Engineer: The target is bacterial large ribosomal subunit protein uL10: MTITKQRKSEILADVEKKFEGAKSIVFSGYAGITVKDFSKVRRALREKKVGCKIAKKTLIKIAAKKHGYNDIPDDLMDGPVAALFSYGDEISAAKVIAEMSKKYEALKLLGGLMEGKILSKEEVVALSKLASREELLAKMLGSLNAPASGFANALAGVTRKLVYALEAYRAKLAKS

The starting minibinder is: SDDERELKIELTLLLMILRNRFRMYMEERARRGDEPEEERERIRRRGFRLIDEMQRAVDDGDFDRVHELLEEFVRVAMQ

A model of the two together, with the target as the first chain:
Amino acid sequence: MTITKQRKSEILADVEKKFEGAKSIVFSGYAGITVKDFSKVRRALREKKVGCKIAKKTLIKIAAKKHGYNDIPDDLMDGPVAALFSYGDEISAAKVIAEMSKKYEALKLLGGLMEGKILSKEEVVALSKLASREELLAKMLGSLNAPASGFANALAGVTRKLVYALEAYRAKLAKS
Amino acid sequence: SDDERELKIELTLLLMILRNRFRMYMEERARRGDEPEEERERIRRRGFRLIDEMQRAVDDGDFDRVHELLEEFVRVAMQ
Repeated sequence: MTITKQRKSEILADVEKKFEGAKSIVFSGYAGITVKDFSKVRRALREKKVGCKIAKKTLIKIAAKKHGYNDIPDDLMDGPVAALFSYGDEISAAKVIAEMSKKYEALKLLGGLMEGKILSKEEVVALSKLASREELLAKMLGSLNAPASGFANALAGVTRKLVYALEAYRAKLAKS
Repeated sequence: SDDERELKIELTLLLMILRNRFRMYMEERARRGDEPEEERERIRRRGFRLIDEMQRAVDDGDFDRVHELLEEFVRVAMQ
């Protein structure tokens, strides 16, 4: 069914609006997922401040280009695609979809956009794993947060992740 | 190696996130207005420069330098 130019323009405007304020965008394939299962996915996304928009890839590419993302490879948007917009942090969209794709084979993690760069599937998978390491480290070390400022805590969280990644690599080299 | 390649990907993603969160952090400090503007701007410029240097060190595989620069970044940002 061919949609009108007016309806296409409305969808484009909505997608462009969703790009505003998003800290990262993740593309997920959803072909074959049931309505019931997708509802559970949508609920999980909402809980983590992740927006979800299903639109034709051509409209998503137009909106993305307006925000500085040119030439998104077609394989990052293969088949029916949902664009997932992470507003609360840079990781949540990738984390939720990576977790839900383990439960629902129909969900495919494809690629993403962050800080002006186009991310491959491998990079989005890596992004999704960052939160798991942070959660484990926080439990082991206790809270080092300064609850006085959310921005200071968010900054400190990333610096701790960087330290952890470097320390883990050094440990691997020493063991080898 | 695969371990080195994986680390470069992880560190690059973390530095991209660090840059955004540092930007937000410095914007919040500016909004509070409880420190001299000149000192705050110096911290902002130094912090972004250090992030750029860390990315270059990641690209070069010089992970000890990344660690050194990260320690300096923390000292600068937490002033």

Analyst: All structures and binding outcomes here are computed predictions, not measurements.

Engineer: Would N20R in the binder be a gain or a loss for binding?

Analyst: A predicted gain, so it becomes the running best. On binder helix 1, N20 hydrogen-bonds to target E90 and touches E115. Arginine keeps both partners and makes a salt bridge with E90, which probably outweighs its closeness to the target's positive K23.

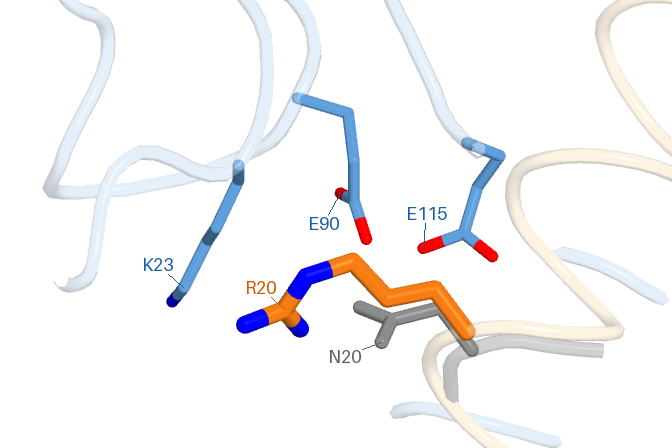
N20R, with the old side chain gray, the new one orange, and target K23, E90 and E115 blue. In every panel, a dashed line is a polar contact in that particular model; only those that persist from model to model count as bonds in the text.

Engineer: Characterise the binding outcome of I9R/H67R/M78A.

Analyst: Impaired binding is predicted, so the variant is dropped. Binder position 9 shifts from target E122 and E123 to E123 and A126, and binder R5 loses its salt bridge to E122. On helix 3, R67 gives up target L166 and sits near the like-charged R170, while binder A78 reaches target P147. Lost pairing and repulsion may both contribute.

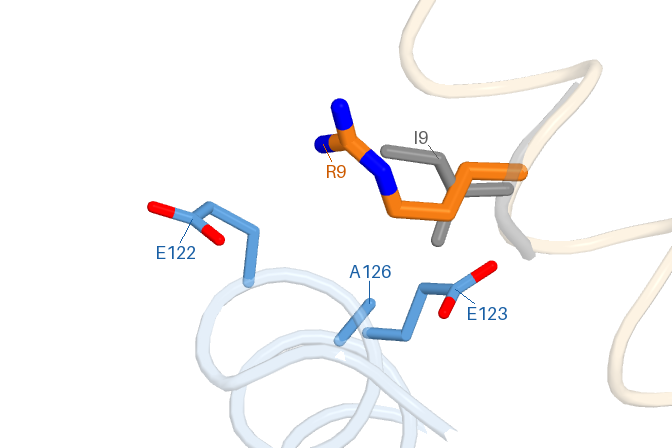
I9R beside target E122, E123 and A126.

Engineer: Is I17F/F73H/M78T something I'd regret ordering, binding-wise?

Analyst: Not really; predicted binding is about unchanged, and the running best stays. On helix 1, F17 keeps target E90, M114 and V158 and adds the hydrophobic I91, L127 and L130. On helix 3, H73 and V74 lose target T159, and binder T78 has no steady partner. Gains and losses may cancel.

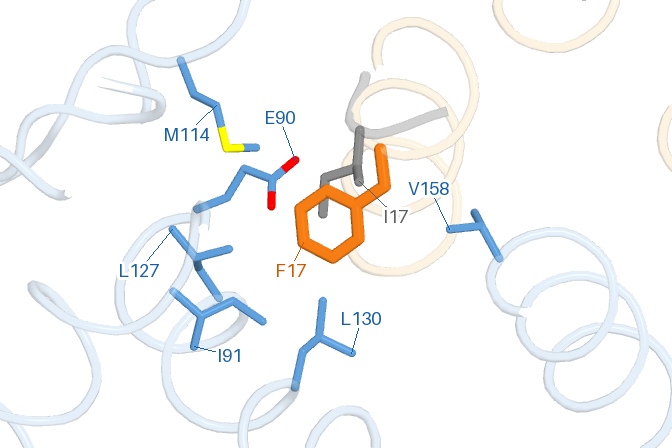
I17F among target E90, I91, M114, L127, L130 and V158.

Engineer: With L13Y/L14F/L70Q, is binding tightened or loosened?

Analyst: Greatly loosened, by the look of the prediction, so the leucines stay. Binder L13 lies against target L119, A126 and L127, binder L14 against target L130, K161 and L162, and binder L70 against target T159, L162 and V163. The variant cannot be placed reliably, so its contacts are unknown. The rings may crowd these largely nonpolar patches, or glutamine may be too polar.

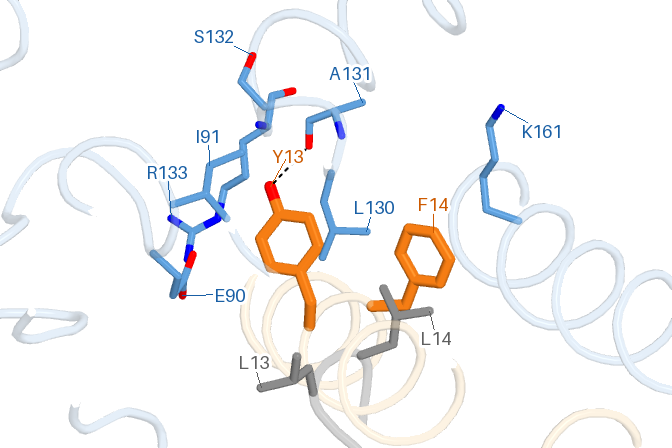
L13Y/L14F with target residues including I91, L130, R133 and K161.

Engineer: Claim: E10Y/L13W binds better than the running best. Agree or disagree?

Analyst: Disagree; it is predicted to bind far worse and is discarded. No dependable binding arrangement emerges. Binder E10 normally rests on target L130, near the patch that binder L13 fills. Both variants with an aromatic at 13 fare badly, suggesting limited room, though neither isolates that replacement.

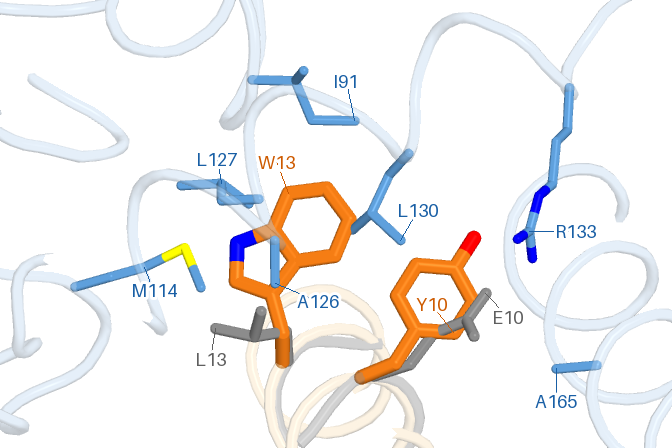
E10Y/L13W laid onto the earlier design's pose, near target A126, L127, L130 and R133.

Engineer: Would R49E/M78R be a gain or a loss?

Analyst: A computed gain, and both replacements carry forward. Binder M78 has no steady contact, whereas R78 lies against target F151, and arginine's long, flat-ended side chain can suit an aromatic ring. Position 49, on helix 2, has no steady partner either way. The new contact is a plausible cause, but the charge reversal could also matter.

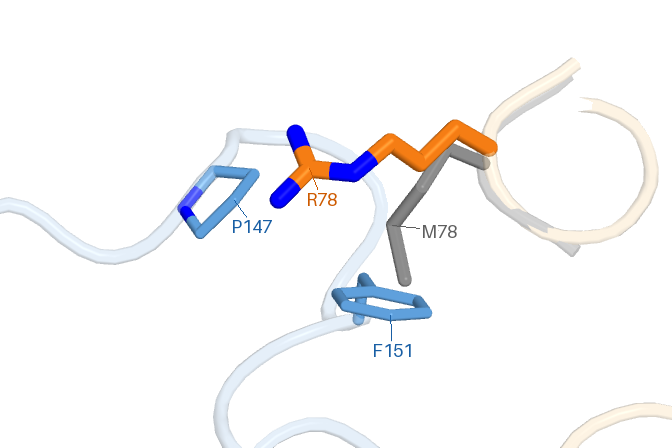
M78R with target P147 and F151.

Engineer: Characterise the binding outcome of L7H.

Analyst: Essentially unchanged binding is predicted, so the running best stands. Histidine at this helix 1 position covers target A165 and Y169 as leucine does. Binder F63 loses target L166, apparently at little cost.

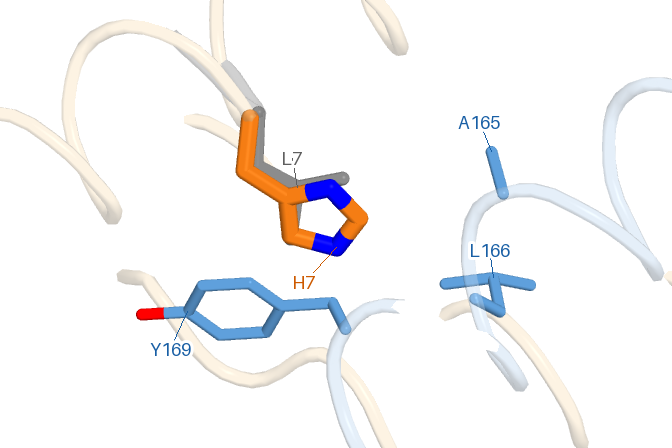
L7H beside target A165, L166 and Y169.

Engineer: Would I regret ordering L7H/H67R/E71D?

Analyst: No, it improves predicted binding and becomes the running best. Binder R67 keeps histidine's contact with target L166, adds V163 and forms a salt bridge with E167. Binder position 7 keeps its partners, and 71 has no steady one before or after. Since L7H alone is neutral, the bridge is a likely contributor. Yet R67 misses it in I9R/H67R/M78A, so its value seems to depend on context.

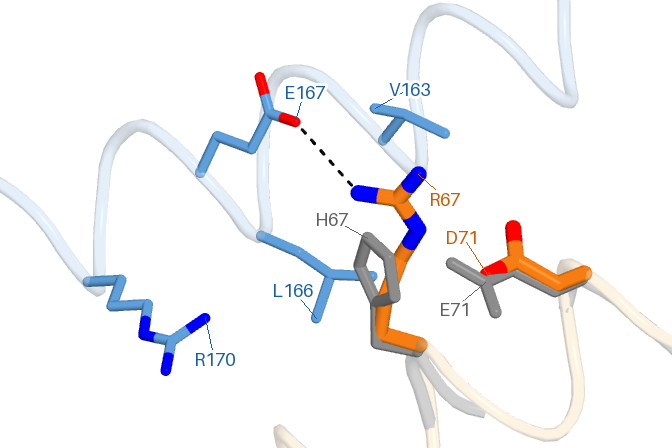
H67R/E71D with target V163, L166, E167 and R170.

Engineer: Does I17T/F73W tighten or loosen binding?

Analyst: It loosens it sharply in the prediction, and neither replacement is kept. Binder T17 retains target E90 and V158 but loses I91 and M114, probably being too small and polar for that hollow. Binder W73 holds target L155 but loses T159, and binder F22 and Y25 also shed contacts. Either replacement could be responsible.

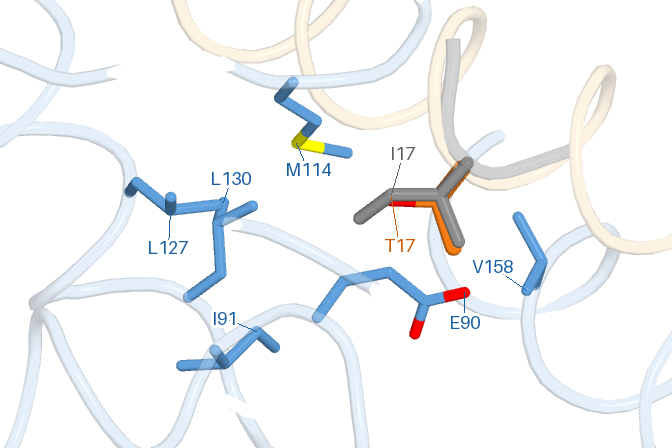
I17T among target E90, I91, M114 and V158.

Engineer: Claim: M16W is a better binder than the running best. Agree or disagree?

Analyst: Disagree; modelled binding is worse, so methionine stays. On helix 1, M16 touches target M114, E115 and K117, and tryptophan trades E115 for L119. A flexible chain may follow this surface better than a rigid ring.

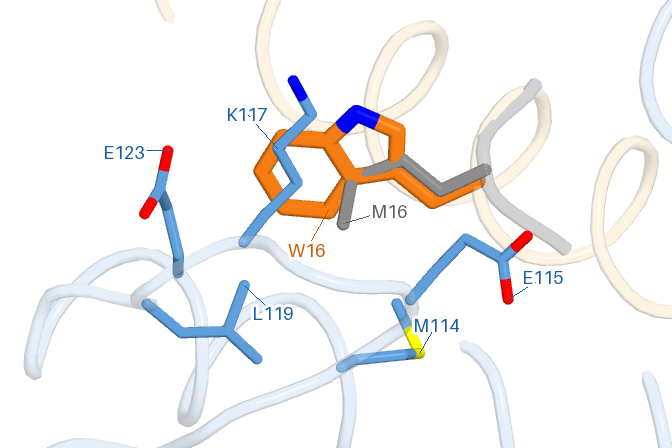
M16W beside target M114, E115, K117 and L119.

Engineer: Would M24F/E39K/D60A be a gain or a loss?

Analyst: A predicted gain, and all three are carried forward. Position 24 is on binder helix 1, and 39 and 60 are on helix 2. None touches the target steadily before or after, so the contacts don't explain the result.

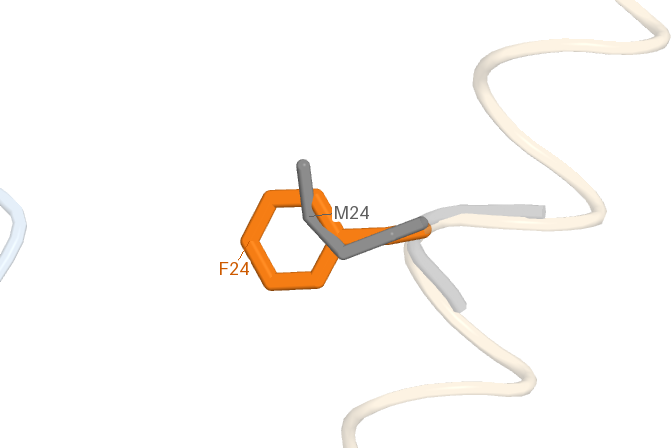
M24F, with no target residue close enough to be drawn.

Engineer: Characterise the binding outcome of H7L/D34R/R78M.

Analyst: Severely impaired binding is predicted, and the running best stays. Binder L7 still meets target A165 and Y169, binder M78 still meets target F151, and position 34, in a binder loop, has no steady partner. The contacts don't account for so large a drop. Losing R78 would fit the earlier gain, but D34R's charge reversal cannot be excluded.

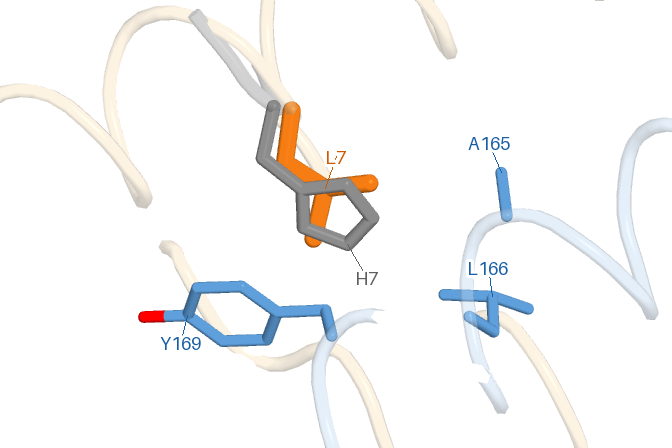
H7L beside target A165, L166 and Y169.

Engineer: Is E10R/T12S/R78A an order I'd regret?

Analyst: Probably; expected binding gets worse, so it is set aside. In the running best, binder E10 forms a salt bridge with target R133, and R10 puts a like charge there instead. Binder S12 loses a faint contact with target K117, and binder A78 only grazes target F151. Repulsion and reduced packing are both plausible causes.

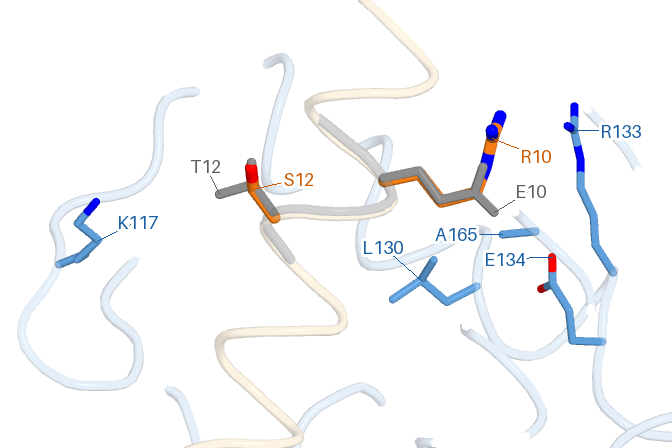
E10R/T12S with target K117, L130 and R133.

Engineer: With D3L/I17M, is binding tightened or loosened?

Analyst: Loosened, going by the prediction, so neither is adopted. At the start of helix 1, L3 rests against target Y169 and K172 but cannot make aspartate's salt bridge to K172. Binder M17 keeps isoleucine's partners, while binder Y25 and V74 lose some packing. The missing bridge may matter, though methionine's different shape could too.

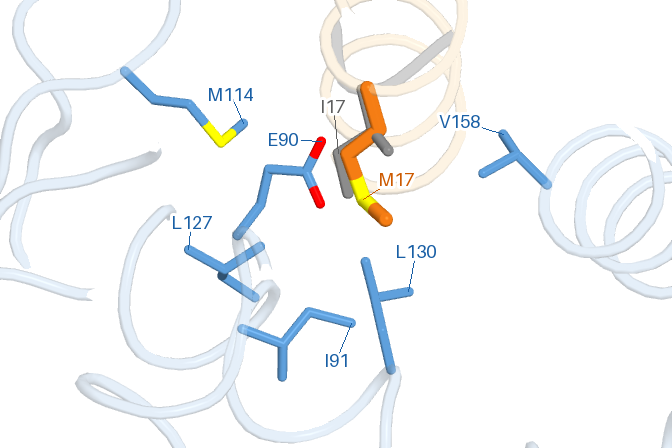
I17M among target E90, I91, M114 and V158.

Engineer: Claim: L14D/M16V/F22M binds better than the running best. Agree or disagree?

Analyst: Disagree; it is predicted to bind far worse and is dropped. Binder D14 gains a salt bridge with target K161 but loses L130, placing a charge in a largely hydrophobic patch, which probably costs more than the bridge repays. Binder V16 trades target E115 and K117 for E90, and binder M22 keeps target L155. Binder R5 also loses its bridge to target E122, so no single cause is established.

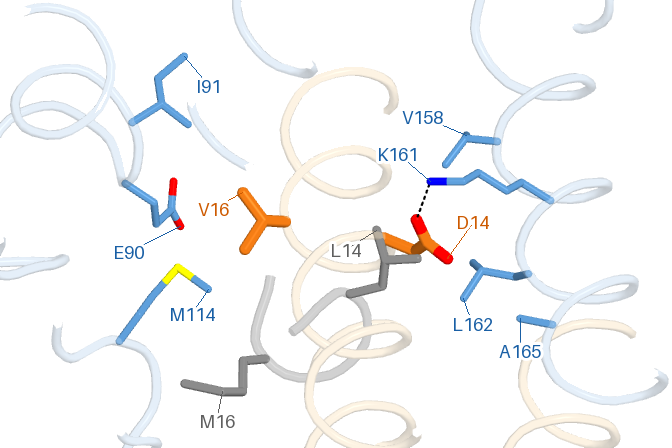
L14D/M16V with target E90, M114, K161 and L162.

Engineer: Which design is best overall?

Analyst: The one carrying L7H/N20R/M24F/E39K/R49E/D60A/H67R/E71D/M78R. It is predicted to bind far better than the start, with a confidently modelled interface.

Its sequence is: SDDEREHKIELTLLLMILRRRFRFYMEERARRGDEPEEKRERIRRRGFELIDEMQRAVDAGDFDRVRELLDEFVRVARQ

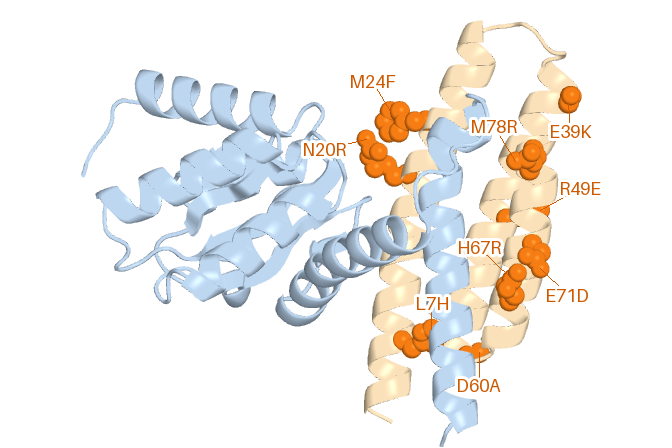
The final complex, with the target pale blue, the binder pale orange, and side chains that differ from the start as orange spheres.

Engineer: What does this target want from a binder?

Analyst: The predictions favor a hydrophobic face built from helices 1 and 3. Binder L13, L14, M16 and I17 supply medium-sized nonpolar chains for the surface around target I91, M114, L127, L130 and L162. Binder F22, Y25, L70 and F73 cover the target helix from F151 to V163.

Around that face they favor matched charges, most clearly binder R20 with target E90. Binder D3, R5, E10 and R67 pair with target K172, E122, R133 and E167 respectively, and binder R78 rests on target F151, though support for these comes only from combined replacements.

They disfavor tryptophan at binder position 16 and, less certainly, aromatics at 13, a charge at 14, a small polar residue at 17 and a positive charge facing target R133.